Varying a minibinder against a SnoaL-like protein

The target was a SnoaL-like domain-containing protein from Bradyrhizobium.

Target sequence: MSEQITDRAAAGRFVETWCANWRKVDIDAVVSHFAENAEMRSPLALKLTESPVVAGAENIRAYWQKAYGHIDSADLKILNWSWDDTIARLTVWWQLGDARASEFMDFDGAGRVVRSEAFYGK

Starting minibinder: SENYNPKEQEVLNELEAILIMYAALADLTLGQPDDDAILFAAGHFMKNARKTVKKSDLSKGQKRKMMRAARKLAKDYIEKKRAELAAQ

Predicted structure:
């Protein structure tokens, strides 16, 4: 069961866990924080699967395995993050080699991610 | 042209997936990738390809064959992307 994200300190603990799981490429552990009916939007998903929308935790698991299952975790760097308490939104900026991205995650009251979107740039 | 048995084909499919992912990332991060971005993406592909082949359940000879395939994939990617840049 995920920790409720009630303030910036709780968001920070989530980020530490999120980073640790991605550094291990433990996709099951990352997805475990997502609601079963979570929805993710990503332009990378469009390029890899033909839809920019990935609906459901099972489909998100499959997409992430395809996209990131073989990454060298040493290339992953977390650049920064922010927490917006008014809408329960975490935004993370990260880098994979020269690729830079940000991703927001919206949390429900049980501490699960219900919606996420990824953005890519320099 | 090389022929691949089923175990080799599985590794080849993984190599192709890795390249497609890094190619897509390069396109998304730059919009109009330059030559440095192309070479860096190919470099990250090769680094991950070496790890994938090393972990595979293939013989040493098959692993050498798969590394030849990886180098060809990288070369073809670089040539294709450079041609696209030159046509801009």
């Amino acid at each position: 069961m995920s920790e409720q994200i009630t303030d910036r300190a709780a968001a920070g603990r989530f980020v530490e866990t999120w980073c640790a799981n991605w550094r291990k490429v433990d996709i099951d552990a990352v997805v475990s924080h997502f609601a079963e009916n979570a929805e993710m939007r990503s332009p990378l998903a469009l390029k890899l699967t033909e839809s920019p929308v990935v609906a459901g935790a099972e489909n998100i698991r499959a997409y992430w395995q395809k996209a990131y299952g073989h990454i060298d975790s040493a290339d992953l760097k977390i650049l920064n993050w922010s927490w917006d308490d008014t809408i329960a939104r975490l935004t993370v900026w990260w880098q994979l080699g020269d690729a830079r991205a940000s991703e927001f995650m919206d949390f429900d009251g049980a501490g699960r991610v219900v919606r996420s979107e990824a953005f890519y740039g320099k | 042209s090389e022929n691949y048995n089923p175990k080799e084909q599985e590794v080849l499919n993984e190599l192709e997936a890795i390249l497609i992912m890094y190619a897509a990332l390069a396109d998304l991060t730059l919009g109009q990738p330059d030559d440095d971005a192309i070479l860096f993406a190919a470099g990250h592909f090769m680094k991950n390809a070496r790890k994938t082949v090393k972990k595979s359940d293939l013989s040493k000879g098959q692993k050498r064959k798969m590394m030849r395939a990886a180098r060809k994939l990288a070369k073809d990617y670089i040539e294709k992307k450079r041609a696209e840049l030159a046509a801009q």

Every structure and outcome here reflects a computed prediction, not a lab measurement.

The first trial made A24D+K51N in the starting design, the initial template. Binder A24 lay against target K47, and binder K51 formed a salt bridge with target D72. The pair was flagged as probably far looser than the template. The binder could no longer be placed reliably, so there were no contacts to explain the result or divide the blame.

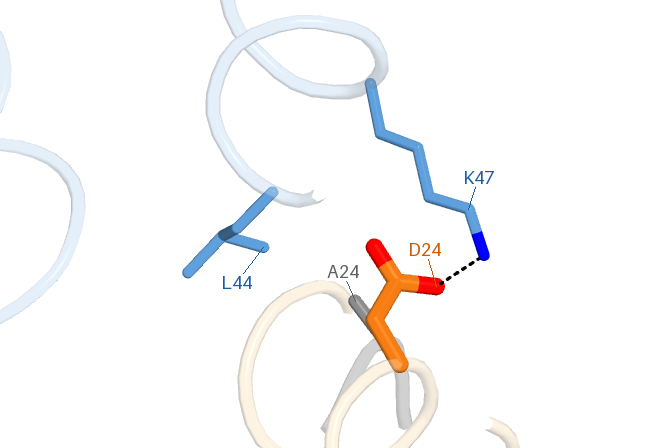
A24D beside target L44 and K47, with the old side chain gray, the new one orange and target residues blue. Dashes in these pictures mark polar contacts in a single prediction; a bond that most other predictions lack is treated as absent in the text.

K51G removed the lysine on the binder's second helix that paired with target D72. When it was modeled, the complex was essentially unaffected, and the template stayed. Glycine made no lasting contact with the target, which suggested that the salt bridge had contributed little.

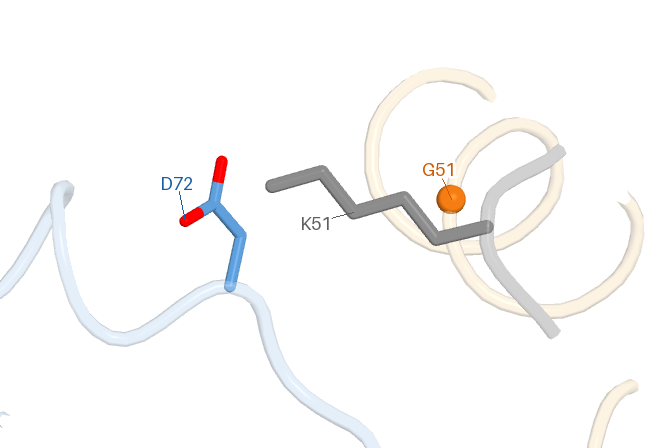
K51G beside target D72.

E14Q replaced a first-helix glutamate that rested against target H70. Following this change, the complex showed greatly improved predicted binding, and the variant became the template. Glutamine still touched H70. Binder N48 gained a hydrogen bond to the backbone of that histidine, and binder M21 and D27 settled against target I71 and K47, respectively. The binder's own K47 lost its salt bridge to target D72. Removing the negative charge may have let the binder sit more snugly around the histidine's loop.

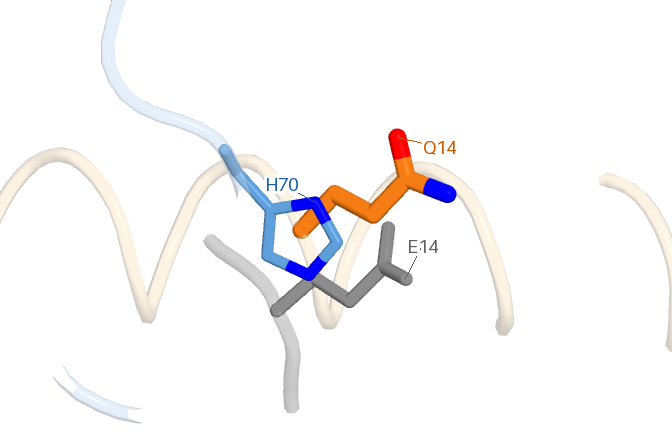
E14Q beside target H70.

L28F+T29D changed adjacent residues. Binder L28 touched target P43, L44, K47 and Y120, while binder T29 touched target A99 and G121. The pair was predicted to be looser than the template and was dropped. Phenylalanine missed target K47, and aspartate shifted to target K122. Binder D27 also lost its salt bridge to target K47, and new contacts from binder A17 and I20 apparently did not compensate. Either the ring or the charge could have displaced this end of the helix.

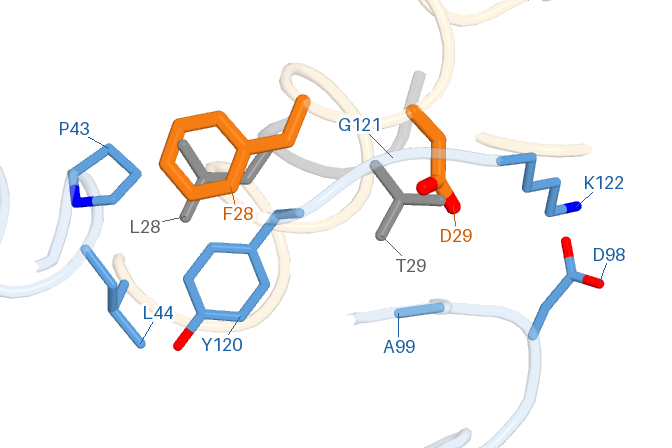
L28F+T29D among target P43, L44, A99, Y120, G121 and K122.

I18G stripped away a first-helix side chain that leaned on target H70. When it was modeled, the complex was destabilized, so isoleucine stayed. Glycine only grazed target I71, and binder N48 lost its close fit against target D72. The likely costs were lost nonpolar contact and a more flexible helix.

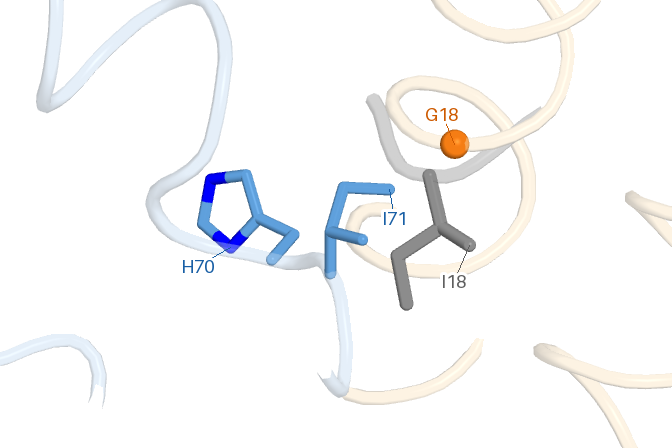
I18G near target H70 and I71.

N48F replaced a second-helix asparagine that lay against target I71 and D72 and hydrogen-bonded to the backbone of target H70 and D72. Following the change, predicted binding was severely impaired, and the template stood. Phenylalanine still touched I71 and D72, but its ring could not supply the hydrogen bonds, which were probably this position's main contribution.

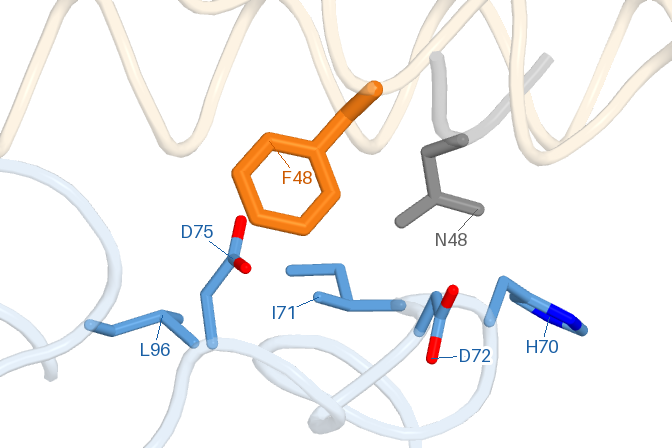
N48F beside target H70, I71, D72, D75 and L96.

L28V shortened the binder leucine nestled among target P43, L44, K47 and Y120. It was flagged as probably tighter in the prediction and joined E14Q in the template. Valine kept all those partners. Binder A24 moved from target K47 to L48, binder F40 reached target A99, and binder H44 gained a hydrogen bond to target D98. The smaller side chain may have allowed both helices to settle more favorably.

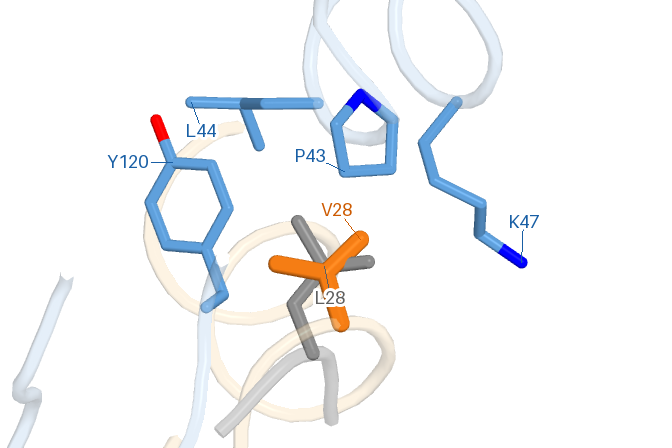
L28V among target P43, L44, K47 and Y120.

I20N+N48L changed both helices. Binder I20 only brushed target L48, whereas binder N48 held the backbone of target H70 and D72. When the pair was modeled, the complex was strongly destabilized, and neither change was kept. N20 remained marginal, leucine touched target I71 and D72 without hydrogen bonding, and binder M21 and Y22 lost contact with I71. The resemblance to N48F pointed to position 48, though I20N was not tested alone.

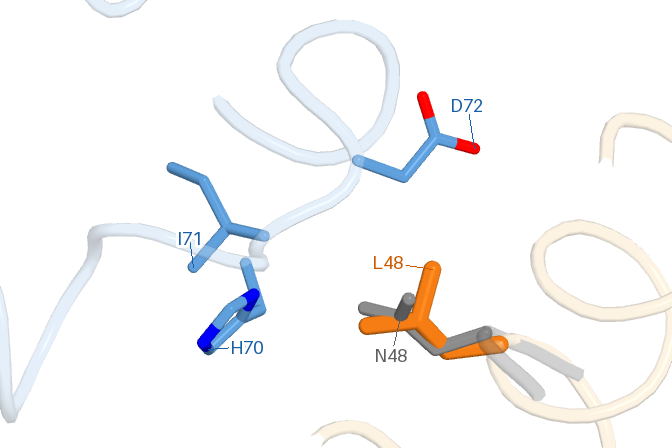
N48L beside target H70, I71 and D72.

A17H+T29A enlarged a binder alanine that skimmed target H70 and trimmed a threonine that touched target A99, G121 and K122. Following these changes, the complex showed much weaker predicted binding, and the template held. Histidine found no steady partner. Binder A29 touched target A99 and Y120 and made a backbone hydrogen bond with target K122. However, hydrogen bonds from binder H44 to target D98 and from binder N48 to target H70 disappeared, perhaps outweighing that gain.

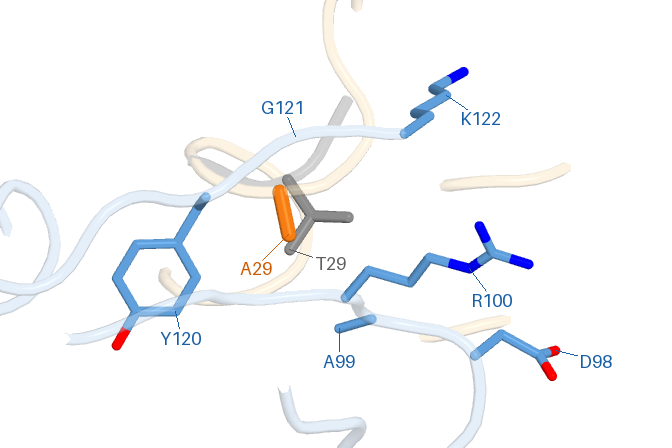
T29A near target A99, Y120, G121 and K122.

M21L swapped a binder methionine that reached target A67, Y68 and I71. It was predicted to be looser than the template and was set aside. Leucine kept A67 and Y68 but missed I71. Binder Y22 also left I71, hydrogen-bonding to target D75 instead. Binder L25 gained target L44 and L96, while binder V28 lost L44 and binder F40 lost target A99. The shorter, branched side chain seemed to rearrange the interface at a net cost.

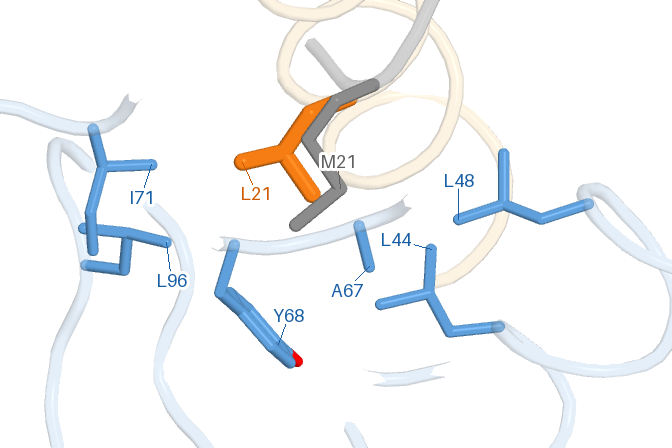
M21L among target L44, A67, Y68, I71 and L96.

L25Y+V28S altered the first helix's nonpolar face, where L25 met target A99 and Y120 and V28 met target P43, L44, K47 and Y120. When the pair was modeled, the complex was greatly destabilized, and the template stayed. No dependable binding arrangement emerged. Crowding by tyrosine and loss of hydrophobic contact with serine were both plausible causes.

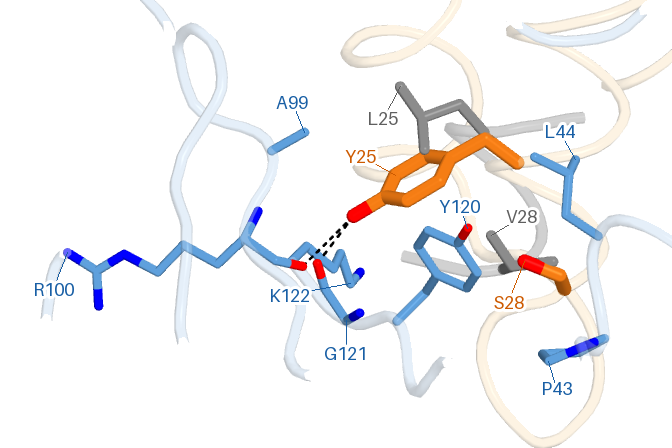
L25Y+V28S near target P43, L44, A99 and Y120.

Q14Y+L30D replaced the binder glutamine beside target H70 and the leucine against target K122. Following the pair, predicted binding fell sharply, and both changes were discarded. Tyrosine still touched H70, and aspartate formed a salt bridge with K122, but binder F40 lost target A99 and binder H44 lost target D98. The new charge pair apparently could not offset the second helix's lost contacts.

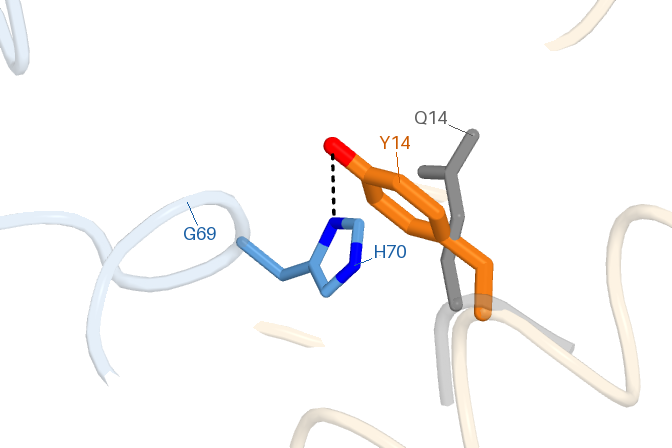
Q14Y beside target G69 and H70.

Q14F+D27N put another ring next to target H70 and neutralized the binder aspartate that paired with target K47. The prediction flagged it as probably far looser, leaving the template in place. Phenylalanine kept the histidine contact, while asparagine hardly reached the lysine, and binder T29 lost target G121. The missing salt bridge was a reasonable suspect, but so was the ring, since both trials with an aromatic residue at position 14 fared badly.

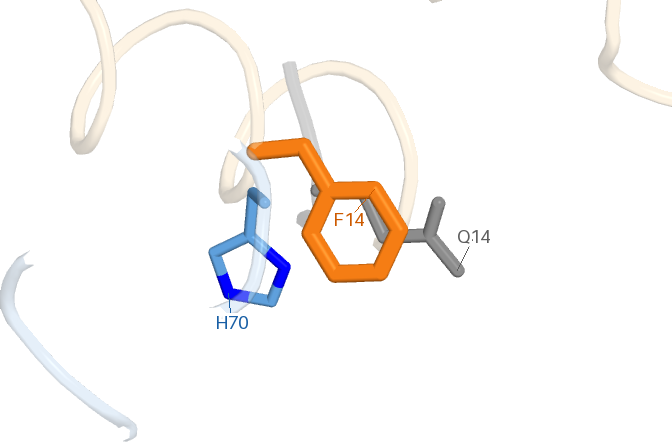
Q14F beside target H70.

L25I moved the branch point of a binder side chain that lay against target A99 and Y120. When it was modeled, the complex was destabilized, so leucine remained. Isoleucine touched target L44 in place of both former partners. Because the two residues are alike in size and greasiness, shape was the likely difference.

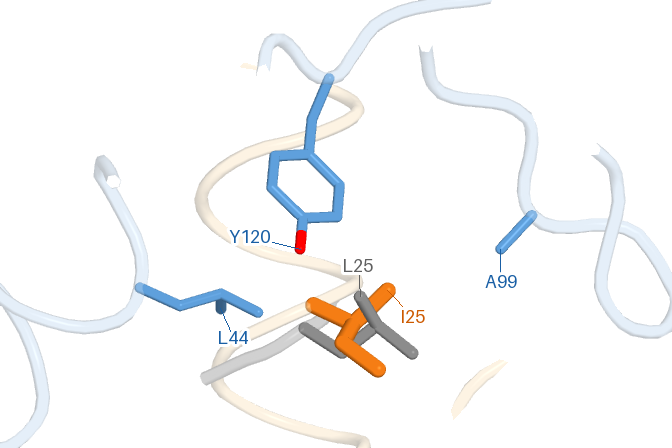
L25I among target L44, A99 and Y120.

Y22F removed the hydroxyl from a binder tyrosine resting on target I71. Following this change, the complex showed impaired predicted binding, and tyrosine was retained. The ring still touched I71, but binder H44 and N48 lost hydrogen bonds to target D98 and H70, respectively. Those losses may have mattered, although the contacts did not reveal how the hydroxyl affected them.

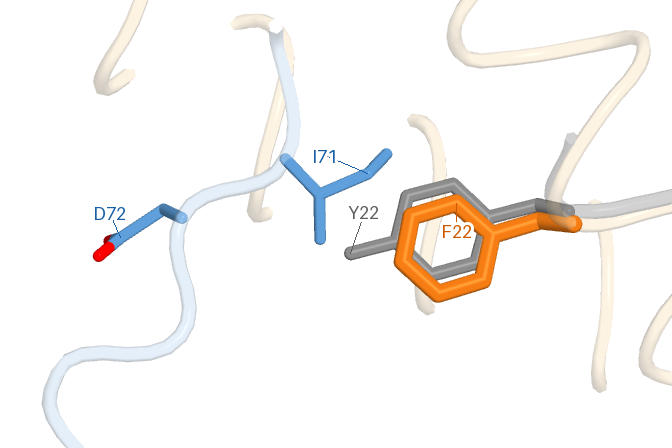
Y22F near target I71 and D72.

M21L+F40R combined a change at the methionine touching target A67, Y68 and I71 with one at a second-helix phenylalanine touching target D98 and A99. The pair was predicted to be tighter than the template, and both changes were carried forward. Arginine formed a salt bridge with D98. As before, leucine kept A67 and Y68, binder Y22 bonded to target D75, and binder L25 gained target L44 and L96. Since M21L alone had hurt the same template, the gain was attributable to adding F40R, probably because a positive charge suited the aspartate better than a ring did. F40R was not tried with methionine at position 21.

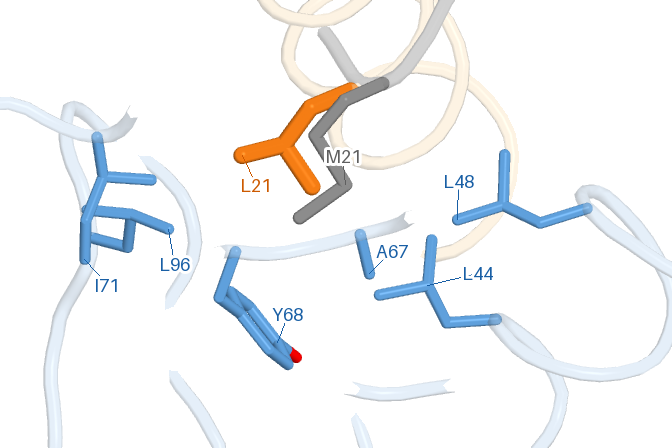
M21L near target L44, A67, Y68, I71 and L96.

V28D+N48V put a charge where binder valine touched target P43, K47 and Y120, and a nonpolar group where binder asparagine bonded to the backbone of target H70 and D72. When the pair was modeled, the complex was severely destabilized, and the template stood. Aspartate made no stable contact, and the new valine only skimmed the loop. Binder K47 gained salt bridges to target D72 and D75, seemingly too little to replace the lost anchors.

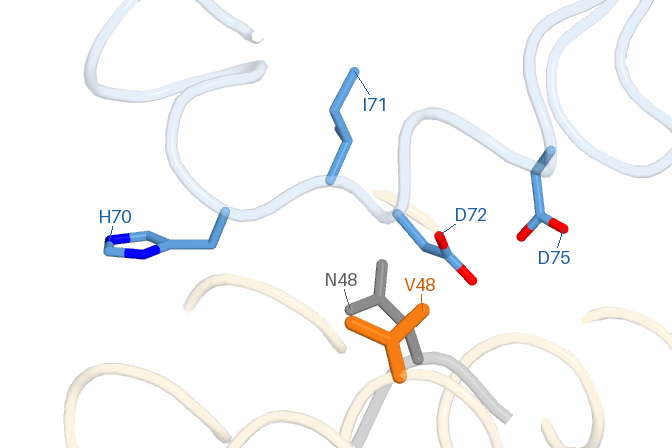
N48V beside target H70, I71, D72 and D75.

V28I+T29V slightly enlarged the binder residue facing target P43, K47 and Y120 and replaced the threonine against target G121. Following these changes, predicted binding was about the same, so the template was kept. Isoleucine added target L44, which binder L25 lost, and binder V29 added target A99 and K122. This region seemed to tolerate modest nonpolar swaps, though the extra contacts brought no clear benefit.

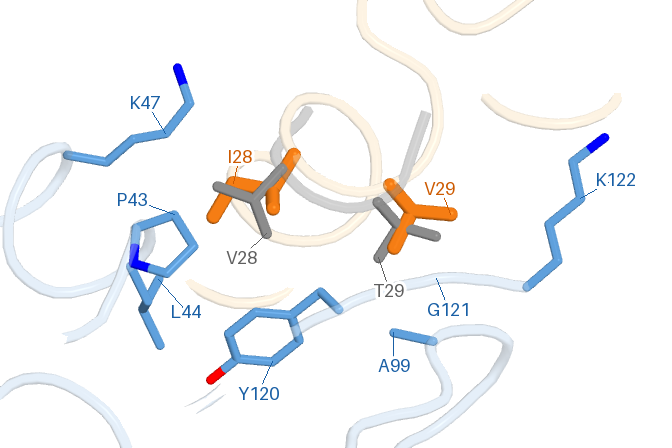
V28I+T29V among target P43, L44, K47, A99, Y120, G121 and K122.

I18S+V28E placed polar residues where binder isoleucine met target H70 and binder valine met target P43, K47 and Y120. The prediction flagged the pair as probably much looser, and it was not adopted. Serine made only glancing contact with target H70 and I71. Glutamate kept valine's partners and added a salt bridge to target K47. Lost bulk at position 18, as with I18G, or the cost of partly burying a charge could have outweighed that bridge.

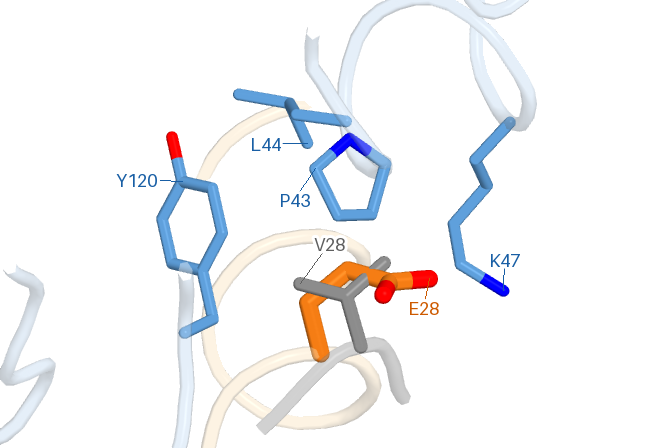
V28E among target P43, L44, K47 and Y120.

The best design overall carried E14Q+M21L+L28V+F40R. It was predicted to bind far better than the start, with a confidently modeled interface.

Final sequence: SENYNPKEQEVLNQLEAILILYAALADVTLGQPDDDAILRAAGHFMKNARKTVKKSDLSKGQKRKMMRAARKLAKDYIEKKRAELAAQ

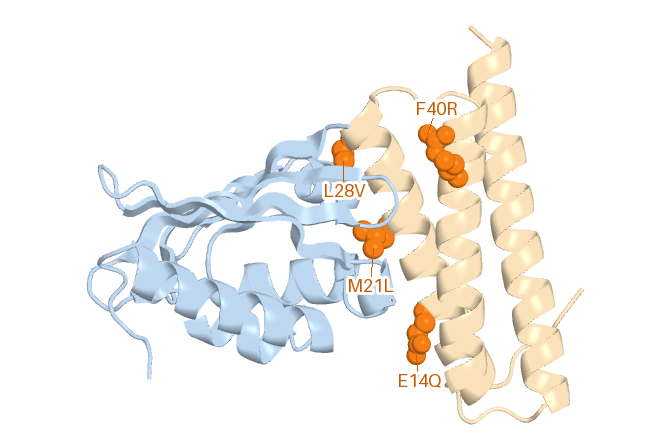
The final complex, with the target pale blue, the binder pale orange and side chains that differ from the start as orange spheres.

Against this target, the predictions favored a nonpolar stripe along the binder's first helix: isoleucine at 18 against target H70, leucine at 25 against target A99 and Y120, and a compact residue such as valine at 28 against target P43, K47 and Y120. Position 21 covered target A67 and Y68, with leucine coming out ahead only alongside F40R. Around that stripe, they favored neutral glutamine at 14, tyrosine at 22, arginine at 40 opposite target D98, and especially asparagine at 48 to hydrogen-bond with the target's loop backbone. The best design also kept binder D27 paired with target K47 and binder H44 bonded to target D98, whereas binder K51 appeared dispensable.

The predictions disfavored nonpolar replacements at 48, glycine at 18 and isoleucine at 25. Aromatic residues at 14 and polar or charged ones at 28 also fared poorly, though only ever tested with a second change. New salt bridges did not rescue variants that gave up nonpolar contact or hydrogen bonds at the main anchors.